Designing a minibinder against molybdopterin synthase catalytic subunit

The target is the molybdopterin synthase catalytic subunit from Bacteroidota.

Target sequence: MIDIQILESTLNTQEAIQAVSGVQCGALITFTGTVRDNTTGRKVLRLEYECYQAMALGQMKALAENALGQYNIQHISIHHRMGILIPGDIAVIIAVGSAHRADAFAACQYLIDTLKQTVPIWKKEVFTDGEVWVSAHS

Starting binder sequence: MSEEEKAKQHELAVKYLKKLIEELEELYKKYGYDIPNNPEAREEVRDLVAKVYEKLELPKDPEALARIMNVAFVSKEEGAIEKMKKILEELK

Folding the sequences together gives this model.
């Protein structure tokens, strides 16, 4: 089962965990990406996330399908937030359900690492003294 | 999918990405190198990318397209096109 969501509202970690839960799963692994209050020593006031939504959803689905084929896992959930986020806000949740924990750890790492390389999501980092556009997870 | 179909899809992806890079060169002439901070320029990039995306069959080739779009949306420097050409060469 694959659950992909791009939301402008606050992400819910329990919702992602429930999406990958099941009696077949002995392990649930989650990665939660949060907004830090600094980037390379500069204080971050906020992040402004944008995406090309159609391609972002398609790419997230494709990498989730690849993970299901490559790892012995049952369920994947990827929720990504768009719009304005402040330090402490959750930007992304990746959850994986599997029979055994090693498979879930490996798949979760594959998903977050590949997401940052292939999915068209960008963020504007807004500092006290300027702003810059960067890749969402580079 | 057969090996012959894979090779044909690869050729089409390279063709469409090359044309996209040429069209993006024209946008840099029109708007200059600060596309990331120009909402009109960002929208034109989205439109060009959307046309290419519609012609590529998912899920095989969107990674290179996404990387090229990322350069256009992040890079403010004259070297943006050379980065895009390098991405295309890696695909070949």
């Amino acid at each position: 089962m694959i659950d992909i969501q791009i939301l402008e509202s606050t992400l819910n970690t329990q919702e992602a965990i429930q999406a990958v839960s099941g009696v077949q799963c002995g392990a649930l692994i989650t990665f939660t990406g949060t907004v830090r209050d600094n980037t390379t020593g500069r204080k971050v006031l906020r992040l402004e996330y944008e995406c090309y939504q159609a391609m972002a959803l398609g790419q997230m689905k494709a990498l989730a399908e690849n993970a299901l084929g490559q790892y012995n896992i049952q369920h994947i959930s990827i929720h990504h937030r768009m719009g304005i986020l402040i330090p402490g806000d959750i930007a992304v949740i990746i959850a994986v359900g599997s029979a055994h924990r090693a498979d879930a750890f490996a798949a979760c790492q594959y998903l977050i690492d590949t997401l940052k390389q292939t999915v068209p999501i960008w963020k504007k980092e807004v500092f006290t003294d300027g702003e810059v556009w960067v890749s969402a997870h580079s | 999918m057969s090996e012959e179909e894979k090779a044909k899809q690869h050729e089409l992806a390279v063709k469409y990405l090359k044309k996209l890079i040429e069209e993006l060169e024209e946008l840099y002439k029109k708007y200059g190198y600060d596309i990331p901070n120009n909402p009109e320029a960002r929208e034109e990039v989205r439109d060009l990318v959307a046309k290419v995306y519609e012609k590529l069959e998912l899920p095989k080739d969107p990674e290179a397209l996404a990387r090229i779009m990322n350069v256009a949306f992040v890079s403010k420097e004259e070297g943006a096109i050379e980065k895009m050409k390098k991405i295309l060469e890696e695909l070949k």

All structures and binding outcomes here come from prediction, and none has been measured.

1. Scoring R to Y at position 42 of the binder suggests much poorer binding to the target. In the starting design, R42 reaches out from helix 2 to form a salt bridge with target E50 and rest against target W133. With tyrosine, the binder can no longer be placed on the target with confidence. Arginine offers both a positive charge and a long chain that can lie along an aromatic ring, and the missing charge is a likely reason tyrosine cannot stand in for it. The starting design remains the parent sequence.

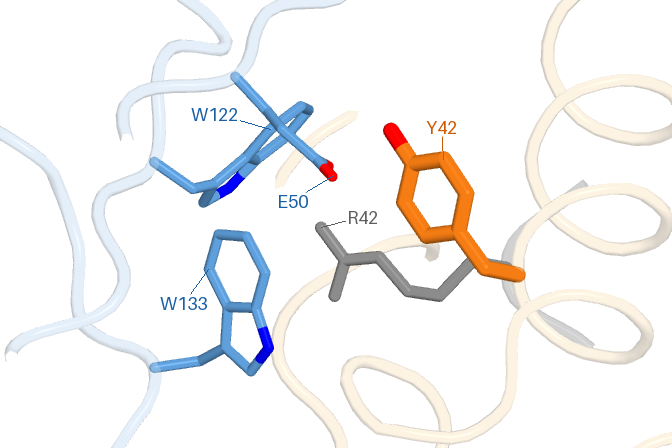
R to Y at position 42, laid onto the parent's pose near target E50, W122 and W133, with the old side chain gray, the new one orange and target residues blue. In every panel, a dashed line is a polar contact in that particular model; the text counts only contacts that most of the models share.

2. For K to Q at position 76, the predicted outcome is a loss in target engagement. K76 lies in a binder loop and makes no consistent contact with the target, yet the glutamine variant has no reliable docked structure. The mutation removes a positive charge, but the contacts do not explain the result. The parent sequence keeps K76.

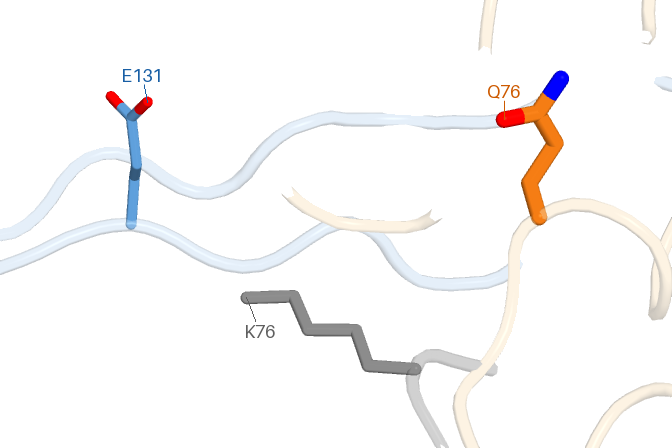
K to Q at position 76, laid onto the parent's pose, with target E131.

3. The E to I change at position 63 is predicted to help binding. This residue, in binder helix 3, packs against target T118 both before and after the mutation. Isoleucine may suit the methyl group of threonine better than a charged carboxylate does, although with the same partner on both occasions this is a tentative reading. The design with I63 becomes the parent sequence.

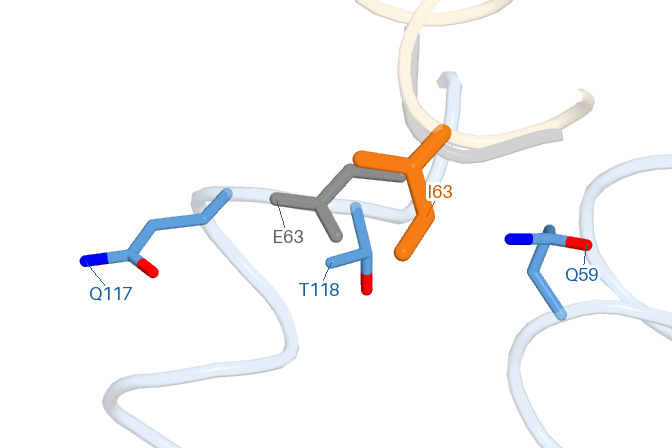
E to I at position 63, with target Q59, Q117 and T118.

4. Scoring P to I at position 62 suggests better binding. In the parent, this helix 3 proline only grazes target M55 and Q59, whereas isoleucine packs against both. Proline's side chain curls back onto its own backbone and has little reach. The gain probably comes from extending a nonpolar group to the methionine and the carbon chain of the glutamine. I62 is carried forward.

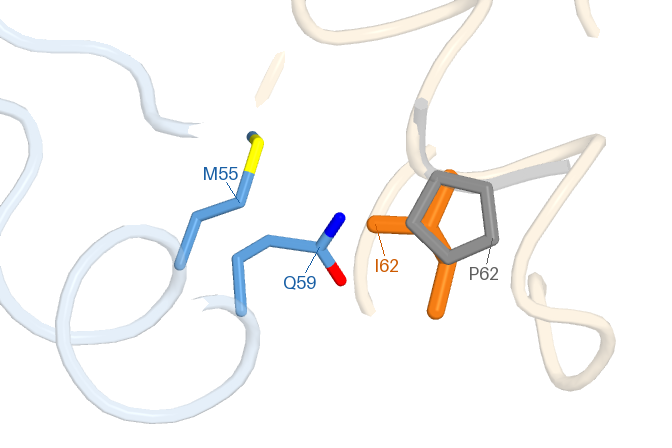
P to I at position 62, with target M55 and Q59.

5. The computed outcome of F to D at position 73 is a large loss in engagement. F73, in binder helix 3, lies against target W122, and with aspartate no convincing complex forms in the model. A tryptophan ring presents a broad, mostly nonpolar surface. Aspartate is short, charged and costly to strip of water, so it is probably a poor cover for that surface. The mutation is dropped.

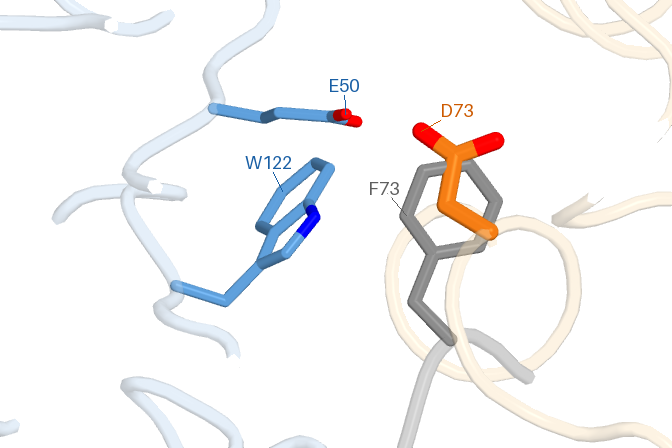
F to D at position 73, with target E50 and W122.

6. The M to F change at position 69 is expected to hurt binding. M69 in helix 3 touches target Y52 and W122, and phenylalanine keeps both while adding target M55 and P120. Helix 2 of the binder rearranges its contacts, however: R46 and A50 now meet target Y52, V49 loses it, and Y53 loses both Y52 and A54 of the target. The rigid ring seems to win its extra contacts at its neighbors' expense. M69 stays.

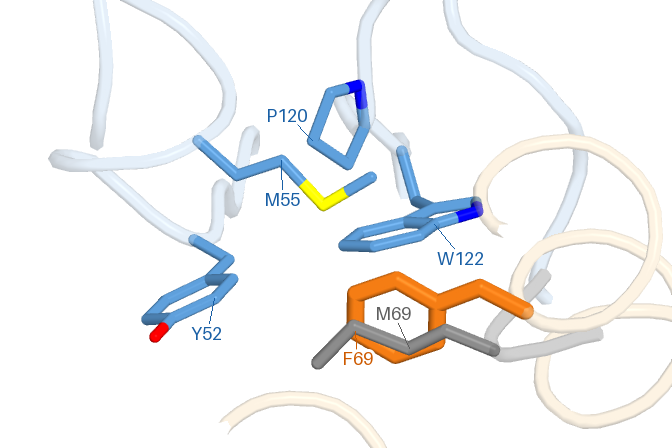
M to F at position 69, with target Y52, M55, P120 and W122.

7. Scoring M to I at position 69 suggests poorer binding. Isoleucine holds on to target W122 but trades target Y52 for M55. Elsewhere, binder N37 gains a hydrogen bond to target W133 and binder A50 meets target Y52, while binder Y53 again loses target A54. Since both a ring and a branched chain do worse here, the slender, flexible shape of methionine appears to matter as well as its hydrophobicity. The parent sequence is unchanged.

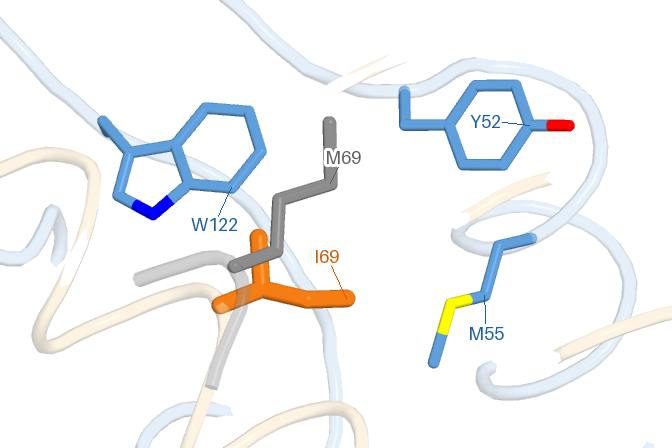
M to I at position 69, with target Y52, M55 and W122.

8. For Y to G at position 53, the predicted outcome is a large loss in engagement. Y53 in binder helix 2 spans three target residues, Y52, A54 and M55, and the glycine variant cannot be docked with any certainty. Glycine removes all of that side-chain packing and also tends to destabilize helices. Either effect could contribute, and this design does not separate them. Y53 is retained.

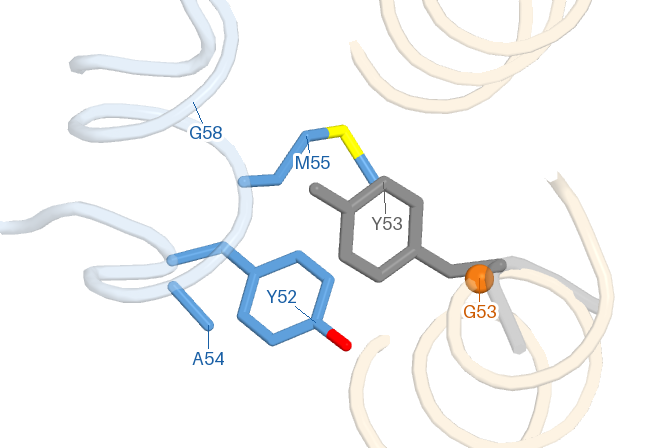
Y to G at position 53, with target Y52, A54, M55 and G58.

9. The L to S change at position 65 is predicted to hurt binding severely. L65 in helix 3 joins binder Y53 and I62 around target M55. With serine, the model finds no dependable arrangement of the two proteins. A small polar side chain probably leaves a gap in this nonpolar cluster, which shows how much a residue with just one target partner can matter. L65 stays.

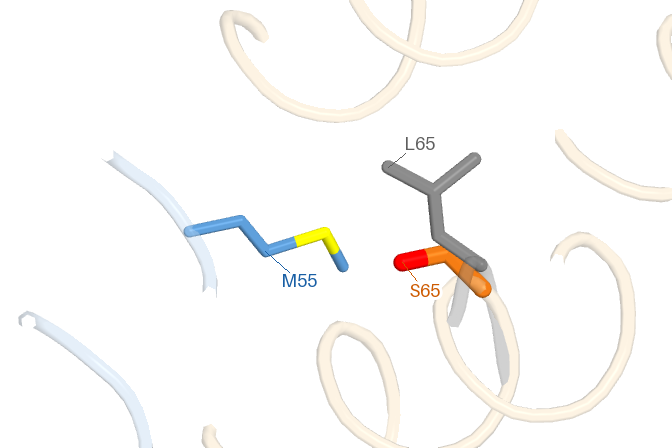
L to S at position 65, with target M55.

10. Scoring F to M at position 73 suggests better binding. Methionine packs against target W122 as phenylalanine does. Binder V74 now reaches that tryptophan too, while binder N70 gives up its hydrogen bond to it. An aromatic ring is evidently not required at position 73, and a flexible nonpolar chain may let this part of helix 3 settle more closely around W122. M73 joins I62 and I63 in the parent sequence.

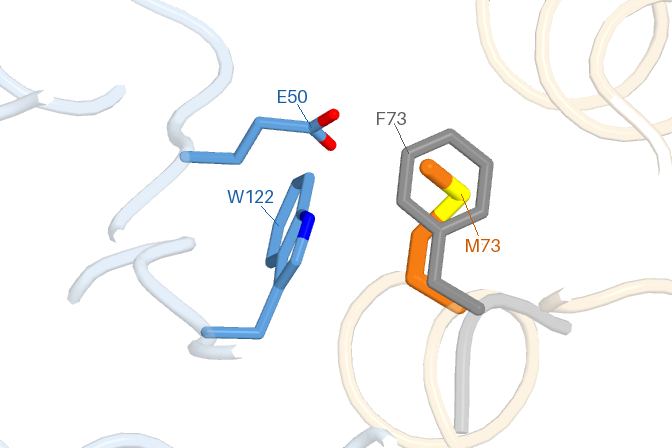
F to M at position 73, with target E50 and W122.

11. The computed outcome of Y to A at position 28 is an improvement in engagement. The position is in binder helix 1, and neither residue makes lasting contact with the target, so the interface contacts offer no explanation. Alanine favors helices, and an indirect effect on the binder's own fold is possible. A28 is carried forward.

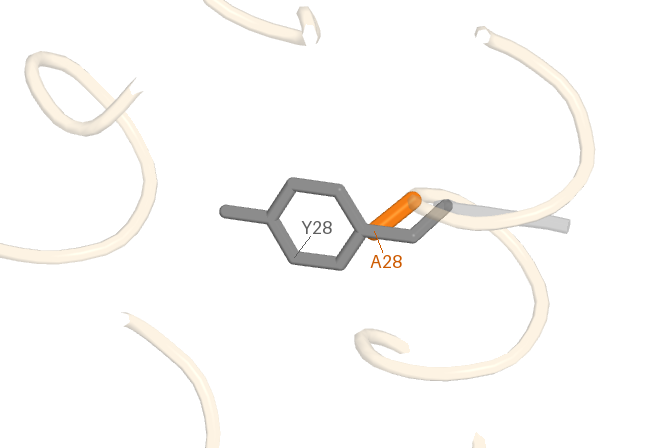
Y to A at position 28, with no target residue close enough to draw.

12. The A to L change at position 50 of the binder is expected to hurt binding badly. A50 in helix 2 just brushes target Y52. Leucine packs against it, but three other contacts disappear: binder Y53 with target Y52, binder I62 with target M55, and binder A66 with target P120. The larger side chain seems to act as a wedge, making one contact while prying apart others on two helices. The parent sequence keeps A50.

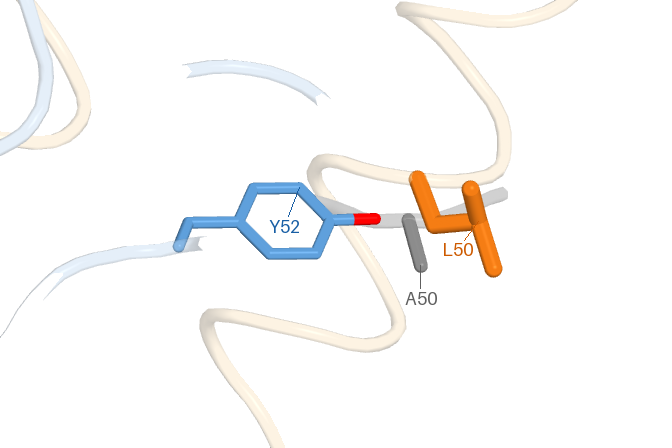
A to L at position 50, with target Y52.

13. Scoring I to E at position 63 suggests essentially unchanged binding. The restored glutamate packs against target T118 just as isoleucine does, and binder A50 picks up contact with target Y52. This reverses the mutation of design 3 without undoing its predicted gain. Any advantage of isoleucine may therefore depend on the rest of the sequence, which has since changed at positions 28, 62 and 73. I63 remains in the parent.

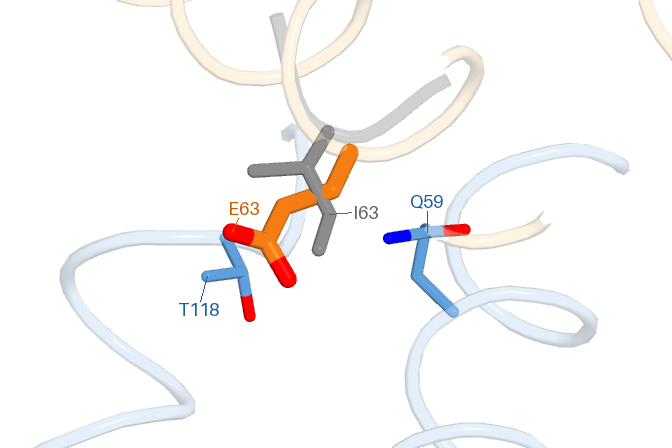
I to E at position 63, with target Q59 and T118.

14. For M to V at position 73, the predicted outcome is a loss in engagement. Valine still touches target W122, and binder A50 gains target Y52. However, the salt bridge from binder R46 to target E50 breaks, and binder I62 loses target M55. Valine is shorter than methionine or phenylalanine, so the binder may have to shift to keep it against the tryptophan. Position 73 seems to need reach as well as nonpolar character, and M73 stays.

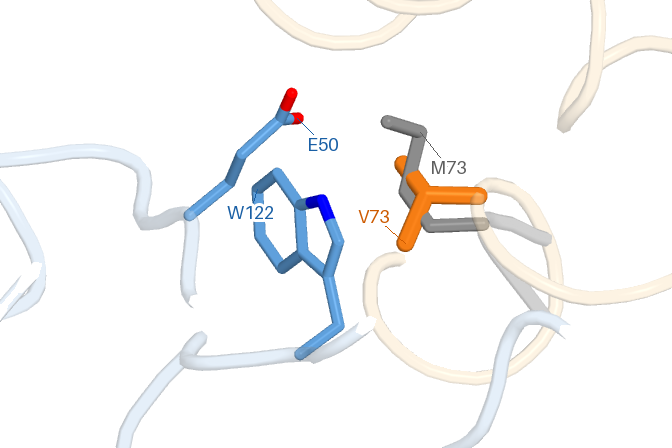
M to V at position 73, with target E50 and W122.

15. The L to I change at position 17 is neutral for predicted binding. Neither side chain at this helix 1 position has a regular target partner, and the two match in size and hydrophobicity. Binder A50 again gains contact with target Y52, which has now accompanied both neutral and poorer designs and is little guide to the outcome. The parent sequence keeps L17.

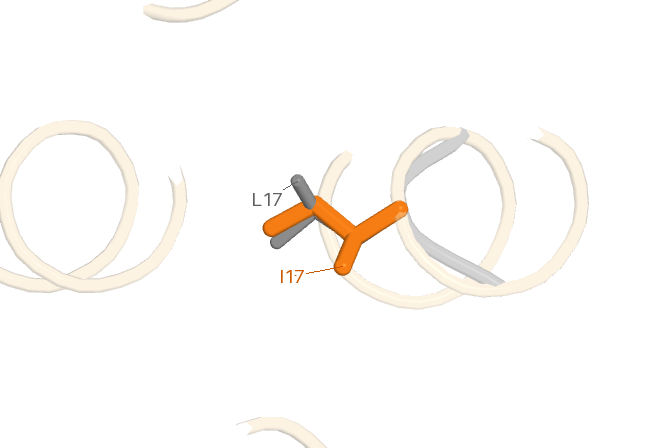
L to I at position 17, with no target residue close enough to draw.

16. Scoring N to Y at position 70 suggests much poorer binding. In the parent, N70 in helix 3 hydrogen bonds to the backbone of target V119 and I121. Tyrosine loses those bonds and instead rests against target S135. Asparagine's compact amide can both donate and accept hydrogen bonds, which suits exposed backbone, and a bulky ring probably cannot fit the same spot. N70 is retained.

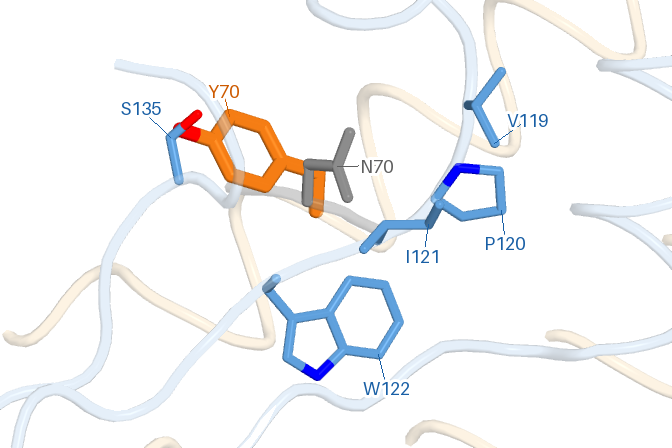
N to Y at position 70, with target V119, P120, I121, W122 and S135.

17. The computed outcome of Y to E at position 16 is no appreciable change in engagement. Neither residue at this site in binder helix 1 keeps contact with the target. That plausibly explains why even replacing an aromatic ring with a negative charge is tolerated. The mutation is not adopted.

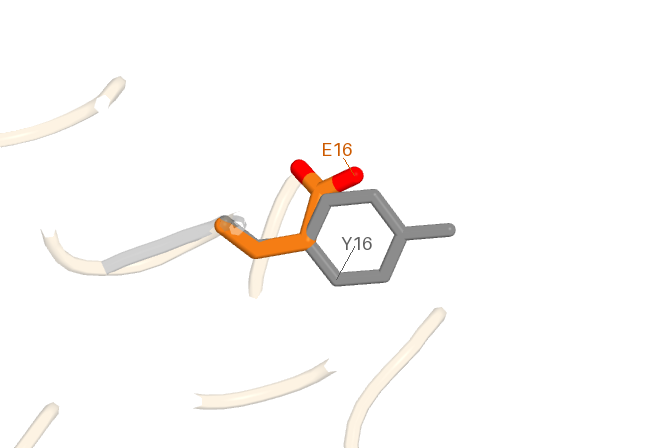
Y to E at position 16, with no target residue close enough to draw.

18. The K to E change at position 86 is predicted to be neutral for binding. The residue sits in binder helix 4 and has no steady partner on the target with either charge, so the reversal is presumably too remote to affect the interface. The parent sequence keeps K86.

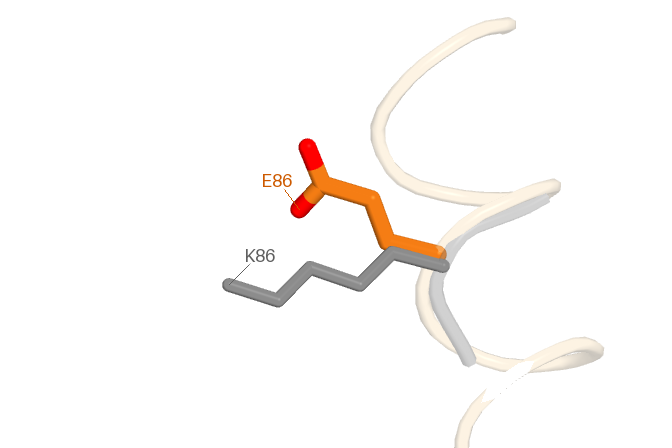
K to E at position 86, with no target residue close enough to draw.

The best design overall is design 11, which combines Y to A at position 28, P to I at position 62, E to I at position 63 and F to M at position 73. Its predicted binding is far better than that of the starting design, and its interface is modelled with confidence.

Final binder sequence: MSEEEKAKQHELAVKYLKKLIEELEELAKKYGYDIPNNPEAREEVRDLVAKVYEKLELPKDIIALARIMNVAMVSKEEGAIEKMKKILEELK

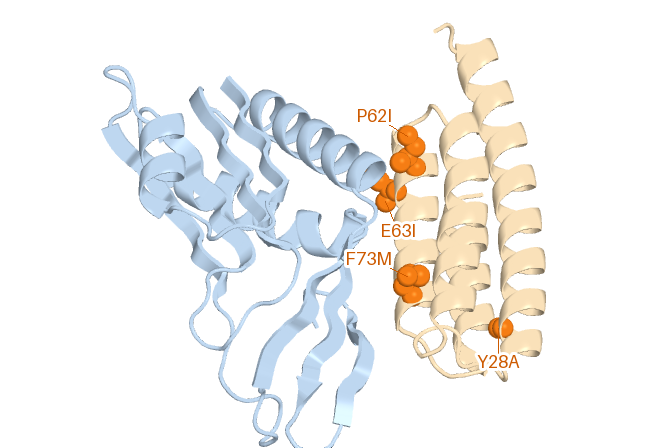
The whole final complex, with the target pale blue, the binder pale orange and the side chains that differ from the start as orange spheres.

Against this target, the predictions favor a binder whose helices 2 and 3 cover the largely nonpolar surface of target Y52, M55, P120 and W122. Around target M55, they favor substantial hydrophobic side chains: binder Y53, I62 and L65. Against target W122, they favor long, flexible methionines at binder positions 69 and 73, with V74 alongside. Binder position 63, facing target T118, accepts isoleucine or glutamate in the final background.

Polar contacts complete the modelled interface. Binder R42 and R46 pair with target E50, and binder N70 hydrogen bonds to the backbone of target V119 and I121. Binder P36 adds packing and a backbone hydrogen bond to target W133, though it is never mutated here. The predictions also prefer A28 and K76 in the binder, for reasons the contacts do not reveal.

The predictions argue against tyrosine at binder positions 42 and 70, against stripping the nonpolar bulk from positions 53, 65 and 73, and against leucine at position 50 or a ring or branched chain at position 69. A side chain that gains contacts of its own can still lower predicted binding if its neighbors lose theirs.